# Reading a nanobody's interface with a Pseudomonas phage tail protein

The target, a phage tail protein from Pseudomonas (possibly one domain of it): MANQARGQRDYLLSVAAIRIAPLQDAADLDEATTAEVALLKKWKQYRVAVNRVPDQPDYPLSITWPVEPS

The starting nanobody, numbered sequentially along its chain: QVQLVETGGGLVQAGGSLRLSCAASGNTFKDLIMGWYRQAPGKQRELVAAINPNGYKIYADSVQGRFTISRDNAKNAVYLQMNSLTPEDTAVYFCNAILLSYEDAQGDESYWGQGTQVTVSS

This is the structural model for those sequences.
């Protein structure tokens, strides 16, 4: 239970980082569109929520996994 | 700091294959998420494939089944085998390295290579 949950969290943190990288690069260059800036914020919020999964009251027995931005 | 150098790009006919390589400098390679992104003129840079330290791989839907990402931690290198290439794969391909941060205010550390051109002719 705990080992599987930790593996899933690490995987989702990887997914978030992979999606954030090009958006952050575009934002840093002042080339991001309004849509890209909004999506970057959603992915960063998602990353925060995933990182904090172990802080949930019933972790690791009951886990609410954050929903990826669409 | 991480420095990335891509090689292996070039011109290839549709249906052909190429293998891209990315050499990374630094002593943390095994802890990095390594990835390939591509950018055609006037388009966003898009994910092609990535591989995390545990060996989990992620592919864009458009390349699934045709491209394979791999890493060699002894050589500090990541590879992209590209098969069944089409003109739609034409782009500059960038190597990326990410060192995860668990702090909201700090963010991940991301490093980009210079890019290598891949051109697929019909």
């Amino acid at each position: 239970m705990a080992n599987q949950a930790r593996g899933q969290r690490d995987y989702l943190l990887s997914v978030a980082a992979i999606r954030i990288a090009p958006l952050q690069d575009a934002a840093d260059l002042d080339e991001a569109t309004t849509a890209e800036v909004a999506l970057l914020k959603k992915w960063k919020q998602y990353r925060v929520a995933v990182n904090r999964v172990p802080d949930q009251p019933d972790y690791p027995l009951s886990i609410t996994w954050p929903v990826e931005p669409s | 700091q991480v420095q990335l150098v891509e090689t292996g790009g070039g011109l290839v006919q549709a249906g052909g294959s190429l293998r891209l390589s990315c050499a990374a400098s630094g002593n943390t390679f095994k802890d990095l998420i390594m990835g390939w992104y591509r950018q055609a003129p006037g388009k966003q840079r898009e994910l092609v494939a990535a591989i995390n330290p545990n060996g989990y791989k992620i592919y864009a839907d458009s390349v699934q089944g045709r491209f394979t990402i791999s890493r060699d931690n002894a050589k500090n290198a990541v590879y992209l085998q590209m098969n069944s290439l089409t003109p739609e794969d034409t782009a500059v391909y960038f190597c990326n390295a990410i060192l995860l941060s668990y702090e909201d205010a700090q963010g991940d550390e991301s490093y980009w290579g210079q890019g290598t051109q891949v051109t697929v002719s019909s």

None of these binders has been made or tested, so every structure and binding effect is a prediction.

## The binder's face along the target helix

Q: The starting design is our reference, the one to beat. Say we engineer A50P into its CDR2, where the alanine rests against target I18. Predicted gain, loss, or no real change in binding?

A: A predicted loss. Proline still touches target I18, but the binder shifts. Its L100 gains contacts, while its hydrogen bonds to target E36 and N51 and its salt bridge to target D25 disappear. The rigid ring may alter how the whole face sits. The reference stays.

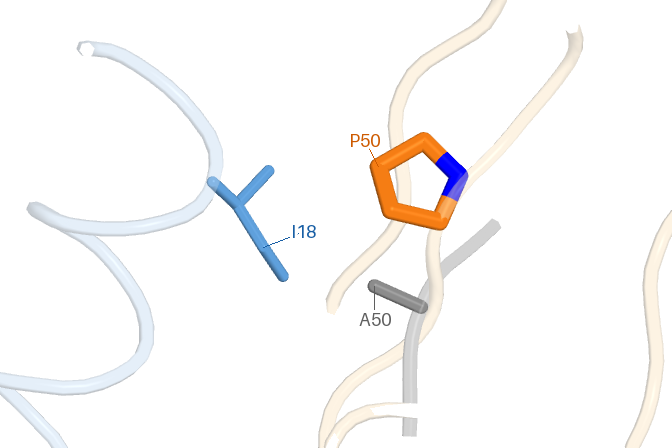
A50P beside target I18, with the old side chain in gray, the new one in orange and the target in blue. The close-ups each come from a single predicted structure, whose polar contacts are dashed; a bond that most other predictions lack is treated as absent in the text.

Q: In CDR3, binder L100 lies against target L13. Is the L100N candidate expected to weaken or strengthen the association?

A: It is expected to weaken it greatly, and no reliable binding arrangement emerges. Asparagine is near leucine in size but polar, probably a poor partner for the target's leucine. The binder keeps L100.

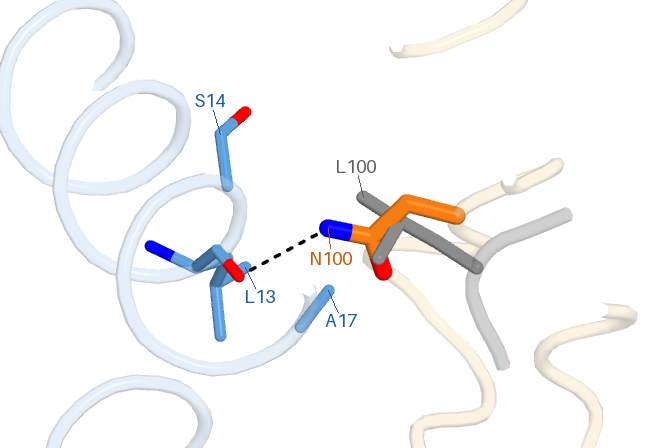
L100N with target L13, S14 and A17.

Q: Binder A50 touches target I18, binder Y56 touches target Y11, and binder D108 forms a salt bridge with target R47. Can you tell how predicted binding shifts, if at all, with A50G, Y56V and D108I together?

A: It shifts far downward in the prediction, and the binder cannot be placed with confidence. Two side chains shrink and a charge vanishes at once, so the blame cannot be divided. None of the three is kept.

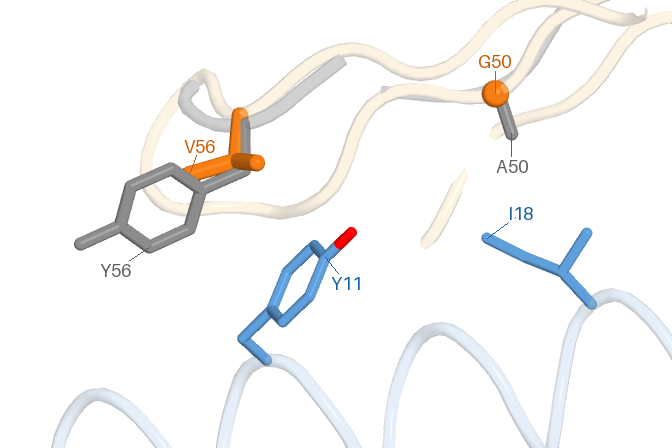
Y56V and A50G with target Y11 and I18, the candidate laid onto the earlier design's pose.

Q: Say we introduce N52H in CDR2, where the asparagine forms a hydrogen bond with target S14. Gain, loss, or no real change in modelled binding?

A: A large modelled loss, with no trustworthy pose to inspect. Histidine can form hydrogen bonds too, but its ring may be too bulky or wrongly angled for this one. Binder N52 stays.

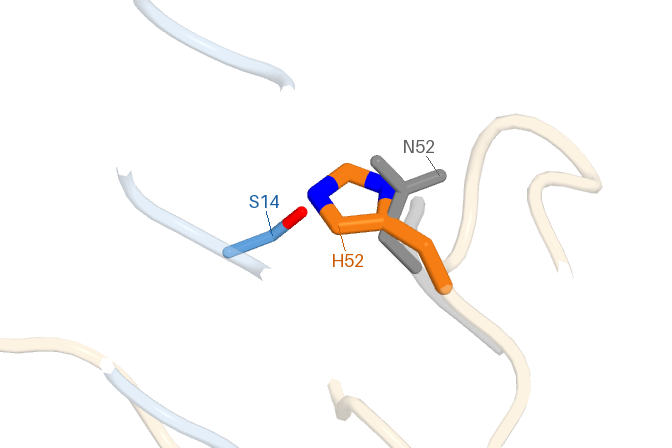
N52H beside target S14.

Q: Binder I33, in CDR1, contacts target S14 and I18, while binder A50 and I58 meet target I18 and V15, respectively. Does combining I33V, A50T and I58L weaken or strengthen the predicted association?

A: It is predicted to weaken it severely, leaving the binder's placement uncertain. Each substitution looks mild, but together they may spoil a close fit around the target's nonpolar side chains. No single one can be blamed, and the reference holds.

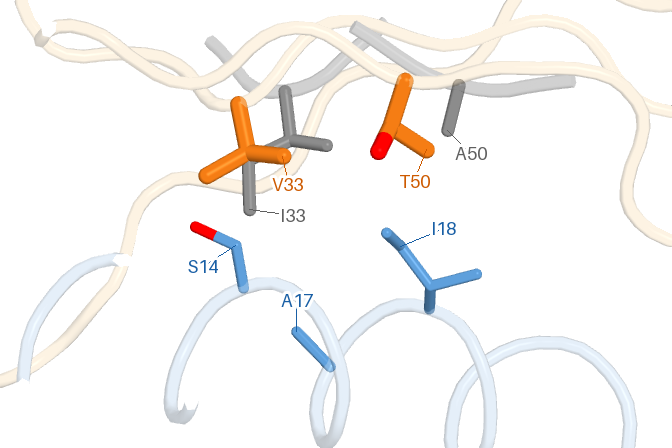
I33V and A50T with target S14, A17 and I18.

## CDR3 and the target's arginines

Q: Binder A50 touches target I18, binder D104 forms a salt bridge with target R52, and binder G107 grazes target R47. How does computed binding shift, if at all, with A50P, D104F and G107H?

A: Computed binding shifts sharply downward, and no dependable pose remains. A50P is already unfavorable alone. Removing a charge and a flexible glycine may add to the cost, though their effects are not separated. The candidate is dropped.

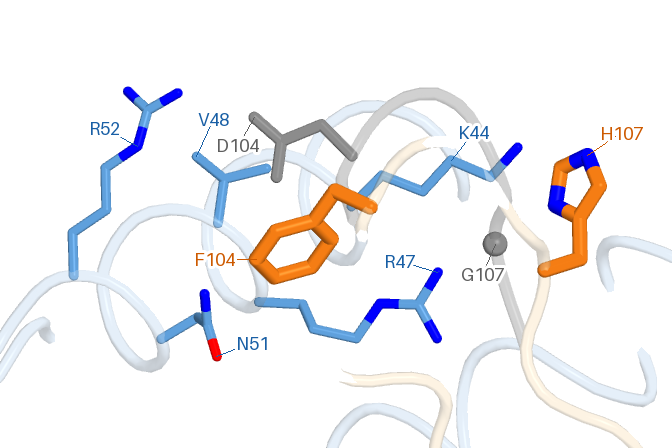
D104F and G107H with target K44, R47, V48, N51 and R52.

Q: Say we make only D108V, replacing the binder aspartate that pairs with target R47. Predicted gain, loss, or no real change?

A: A large predicted loss, without a convincing bound structure. Valine cannot balance an arginine's positive charge, which suggests that this salt bridge helps anchor CDR3. The reference keeps D108.

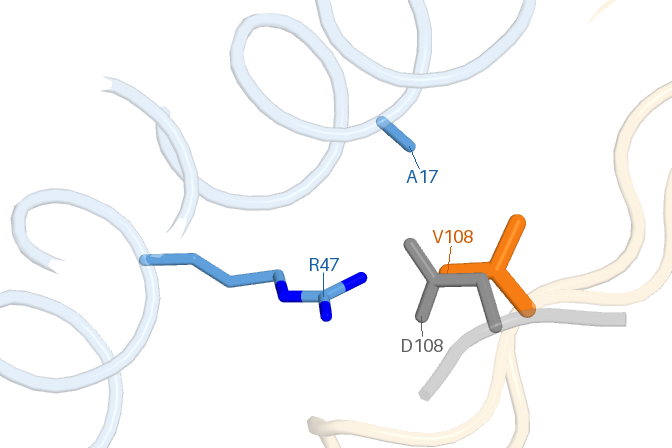
D108V with target A17 and R47.

## CDR1 and CDR2 against the helix

Q: Binder Y56 leans on target Y11. Should we expect Y56P to weaken or strengthen the association?

A: The prediction is a much weaker association, with no clear placement on the target. Proline restricts the backbone and removes its amide hydrogen, so a distorted CDR2 may matter more than the missing aromatic ring. The substitution is discarded.

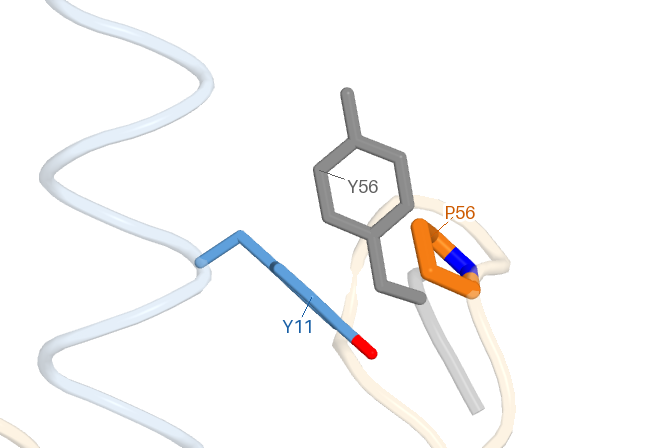
Y56P beside target Y11.

Q: Binder I33 sits against target S14 and I18. Can you tell how modelled binding shifts, if at all, with I33L?

A: Modelled binding shifts far downward. Leucine keeps both contacts, and binder I58 and W112 make new interactions. However, binder R45 loses its salt bridge to target D25, binder L100 leaves target L13, and binder Y102 loses its backbone hydrogen bond to target N51. Moving a side-chain branch may be enough to disturb distant contacts. Isoleucine stays.

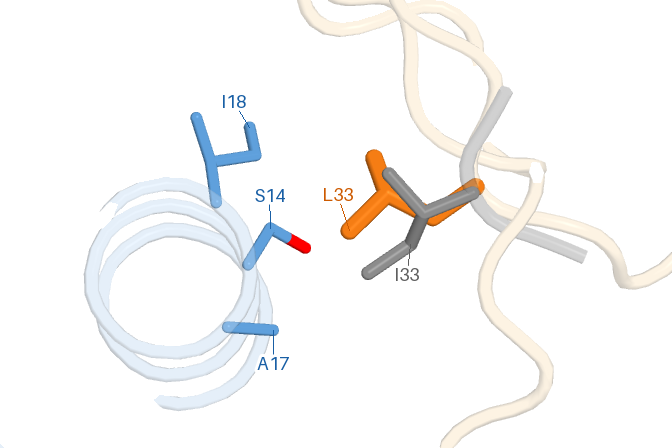
I33L with target S14, A17 and I18.

## The loops flanking the central patch

Q: Say we put A105D into CDR3, where the alanine has no lasting contact with the target. Gain, loss, or no real change in predicted binding?

A: A predicted gain, and A105D joins the reference. The aspartate makes no lasting contact either, while binder Y102 trades its backbone hydrogen bond to target N51 for a hydrogen bond to target D10. Extra negative charge might suit a loop facing arginines, but the contacts do not clearly explain the result.

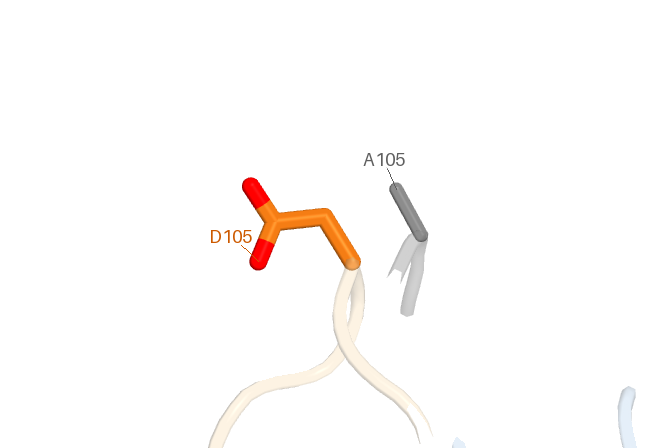
A105D, with no target residue close enough to be drawn.

Q: Binder N52 hydrogen-bonds to target S14, binder N54 brushes target D10, and binder D104 touches target N51 and pairs with target R52. Is a candidate carrying N52S, N54M and D104S predicted to weaken or strengthen the association?

A: It is predicted to weaken it, so the reference is unchanged. The pose moves: binder S52 and M54 hydrogen-bond to target D10, and the methionine also reaches target R6 and G7. Binder S104 has no stable partner, and binder I33 and Y37 lose their hold on target I18. The new contacts seem to come at the expense of more valuable central ones.

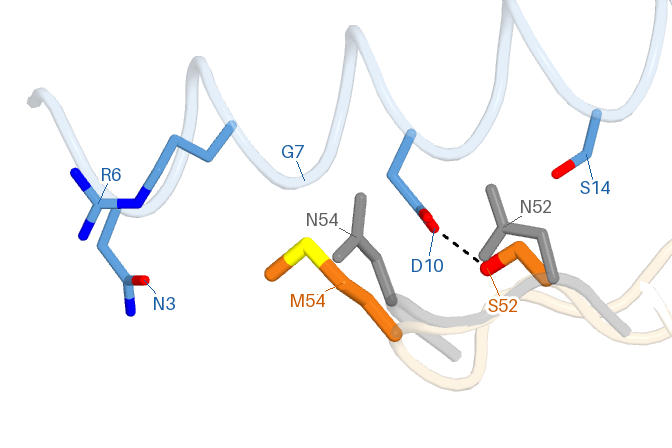
N54M and N52S with target N3, R6, G7, D10 and S14, the old binder laid onto the new pose.

Q: In CDR3, binder S110 only just reaches target A21. How does computed binding shift, if at all, with S110Y?

A: Computed binding shifts upward, and S110Y is carried forward. Tyrosine lies against target I20 and A21, probably covering nonpolar surface that serine is too small to bury. Binder I98 also gains contact with target I18, and binder D104 hydrogen-bonds to target N51.

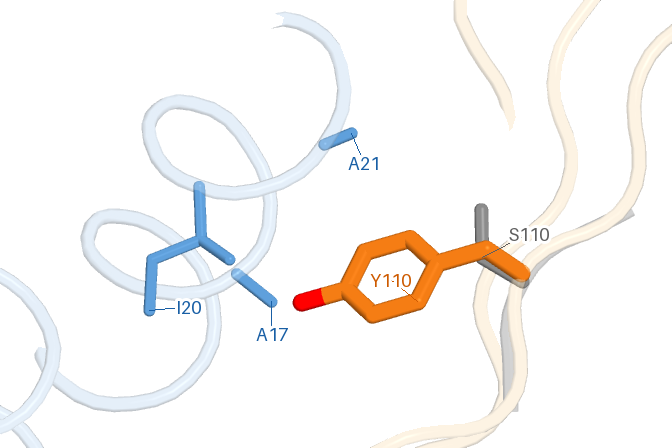
S110Y with target A17, I20 and A21.

## Around target Y11, L13 and R47

Q: Say we engineer Y56E into the binder, replacing the ring that rests on target Y11. Predicted gain, loss, or no real change?

A: No real change is predicted, so the reference stays. Glutamate still touches target Y11, suggesting that an aromatic ring is unnecessary here. Binder N52 and Y102 each lose a hydrogen bond, while binder L100 gains contact with target S14.

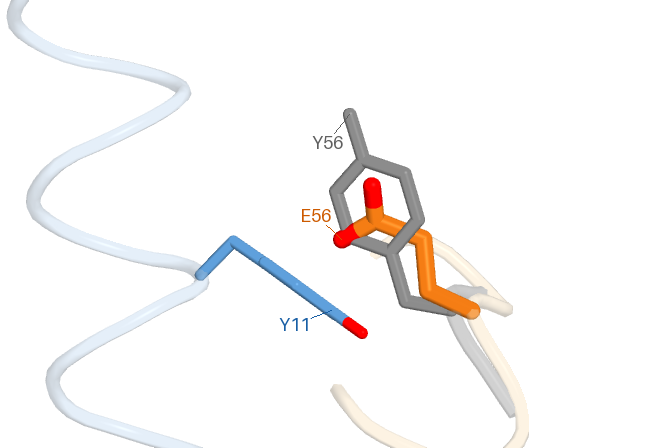
Y56E beside target Y11.

Q: Binder Y56 touches target Y11, while target R47 makes a backbone hydrogen bond with binder Q106 and a salt bridge with binder D108. Do Y56E, Q106Y and D108Y together weaken or strengthen the modelled association?

A: They greatly weaken the modelled association and are set aside. Both new tyrosines lie against target R47, but its salt bridge and its hydrogen bonds with binder S101, E103 and Q106 are gone. Given the D108V result, losing that aspartate is a likely cause, although Q106Y may contribute.

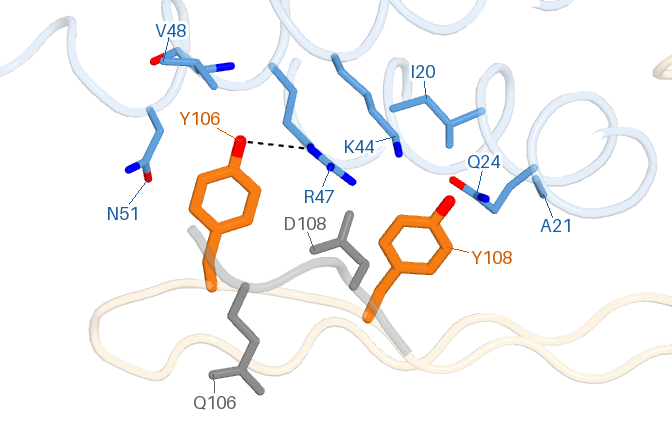
D108Y and Q106Y with target I20, A21, Q24, K44, R47, V48 and N51.

Q: Binder Y56 meets target Y11, binder K57 has no persistent target contact, and binder S101 hydrogen-bonds to target R47. Can you tell how predicted binding shifts with Y56E, K57I and S101D?

A: Predicted binding shifts upward, and all three enter the reference. Binder E56 still touches target Y11, binder I57 has no regular partner, and binder D101 makes a backbone hydrogen bond to target R47. Binder D105 now touches that arginine too, and binder Y102 gains a backbone hydrogen bond to target R9, though other CDR3 hydrogen bonds are lost. Each substitution makes the binder more negative, which may suit the site's arginines, but none can take individual credit.

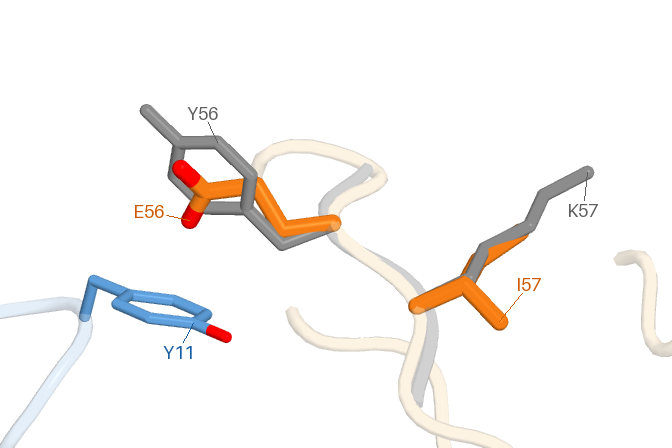
Y56E and K57I with target Y11.

Q: Say we try D101E, lengthening the binder residue that has a backbone hydrogen bond to target R47. Gain, loss, or no real change in computed binding?

A: A computed loss. Glutamate holds no steady target contact, and binder D105 loses touch with target V48. Since the charge is unchanged, the shorter aspartate probably suits the loop's geometry better. It stays.

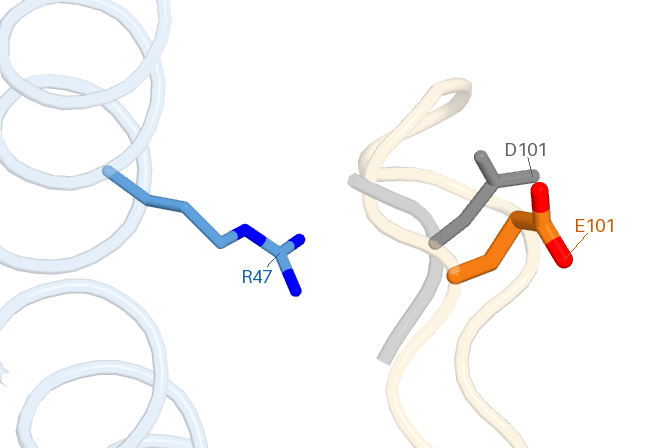
D101E beside target R47.

Q: Binder L100 now contacts target L13 and S14. Is L100M expected to weaken or strengthen the association?

A: It is expected to weaken it. Methionine keeps both contacts and adds target A17, but binder N52 and D101 lose their hydrogen bonds to the target. Together with L100N, this suggests that leucine's shape matters as well as its nonpolar character. Leucine is retained.

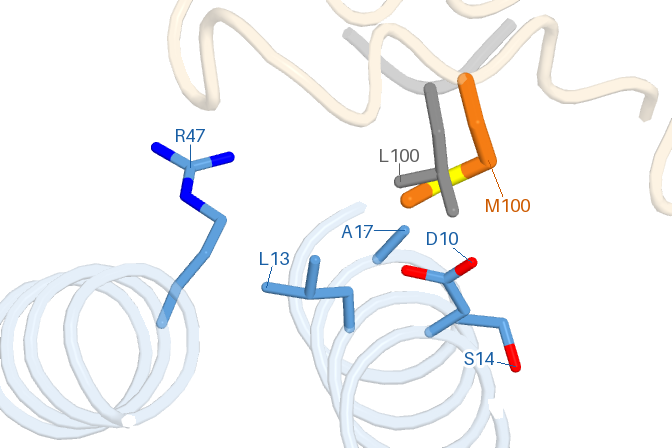
L100M with target D10, L13, S14, A17 and R47.

Q: Binder D105 now lies against target R47, V48 and N51. How does modelled binding shift, if at all, with the reversal D105A?

A: Modelled binding doesn't appreciably shift, and the reference keeps D105. Alanine touches the same residues, so the charge appears dispensable here despite the earlier gain from A105D. A substitution's value can depend on what has since changed around it.

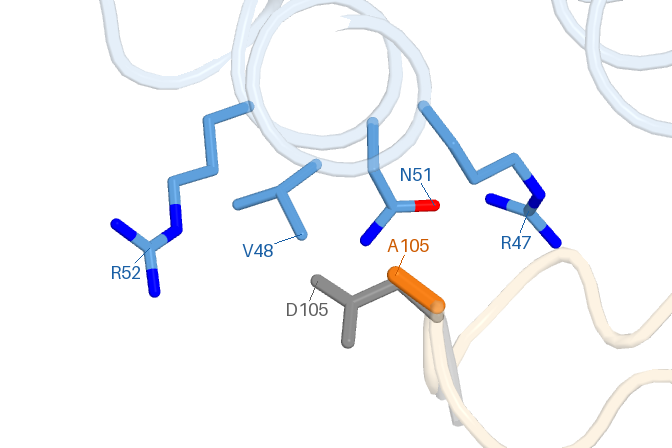
D105A with target R47, V48, N51 and R52.

Q: Say we introduce E56S, shortening the binder side chain that touches target Y11. Predicted gain, loss, or no real change?

A: No real change is predicted, and the reference keeps E56. Serine has no consistent target contact, and binder I58 parts from target V15. This tolerance supports the idea that proline's cost at this position comes from its effect on the backbone.

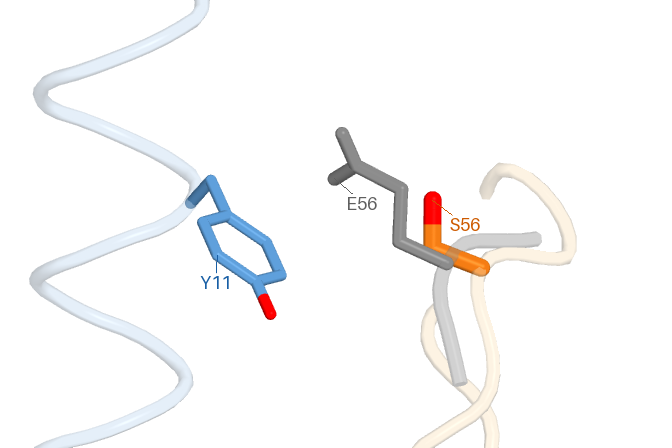
E56S beside target Y11.

## The whole interface

The best design carries Y56E, K57I, S101D, A105D and S110Y. It is predicted to bind far better than the starting nanobody, and its interface is modelled with confidence.

Its sequence: QVQLVETGGGLVQAGGSLRLSCAASGNTFKDLIMGWYRQAPGKQRELVAAINPNGEIIYADSVQGRFTISRDNAKNAVYLQMNSLTPEDTAVYFCNAILLDYEDDQGDEYYWGQGTQVTVSS

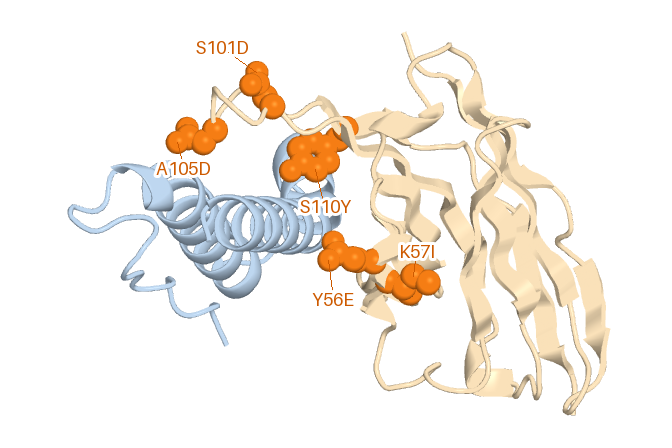
The final complex, with the target pale blue, the binder pale orange and the side chains that differ from the start as orange spheres.

The predictions favor a closely fitted nonpolar face along the target helix. Binder I33, L47, A50 and I98 surround target I18, while binder L100 covers target L13 and S14. Keep isoleucine at 33, alanine at 50 and leucine at 100, along with asparagine at 52 for its hydrogen bond to target S14. Tyrosine at binder position 110 extends this face over target A21. The binder's framework residues Y37, R45 and W112 gather around target P22, though no candidate probes their importance.

Opposite target R47, the predictions favor an acidic CDR3, with aspartate at 108 for the salt bridge and aspartate over glutamate at 101. Other binder positions are more forgiving: 56 accepts tyrosine, glutamate or serine, and 105 accepts aspartate or alanine in the final design.

They disfavor proline at binder positions 50 and 56, histidine at 52, and uncharged replacements at 108. Above all, avoid assuming that a similar side chain or an added contact is harmless: in the central patch, even I33L and L100M are predicted to weaken binding.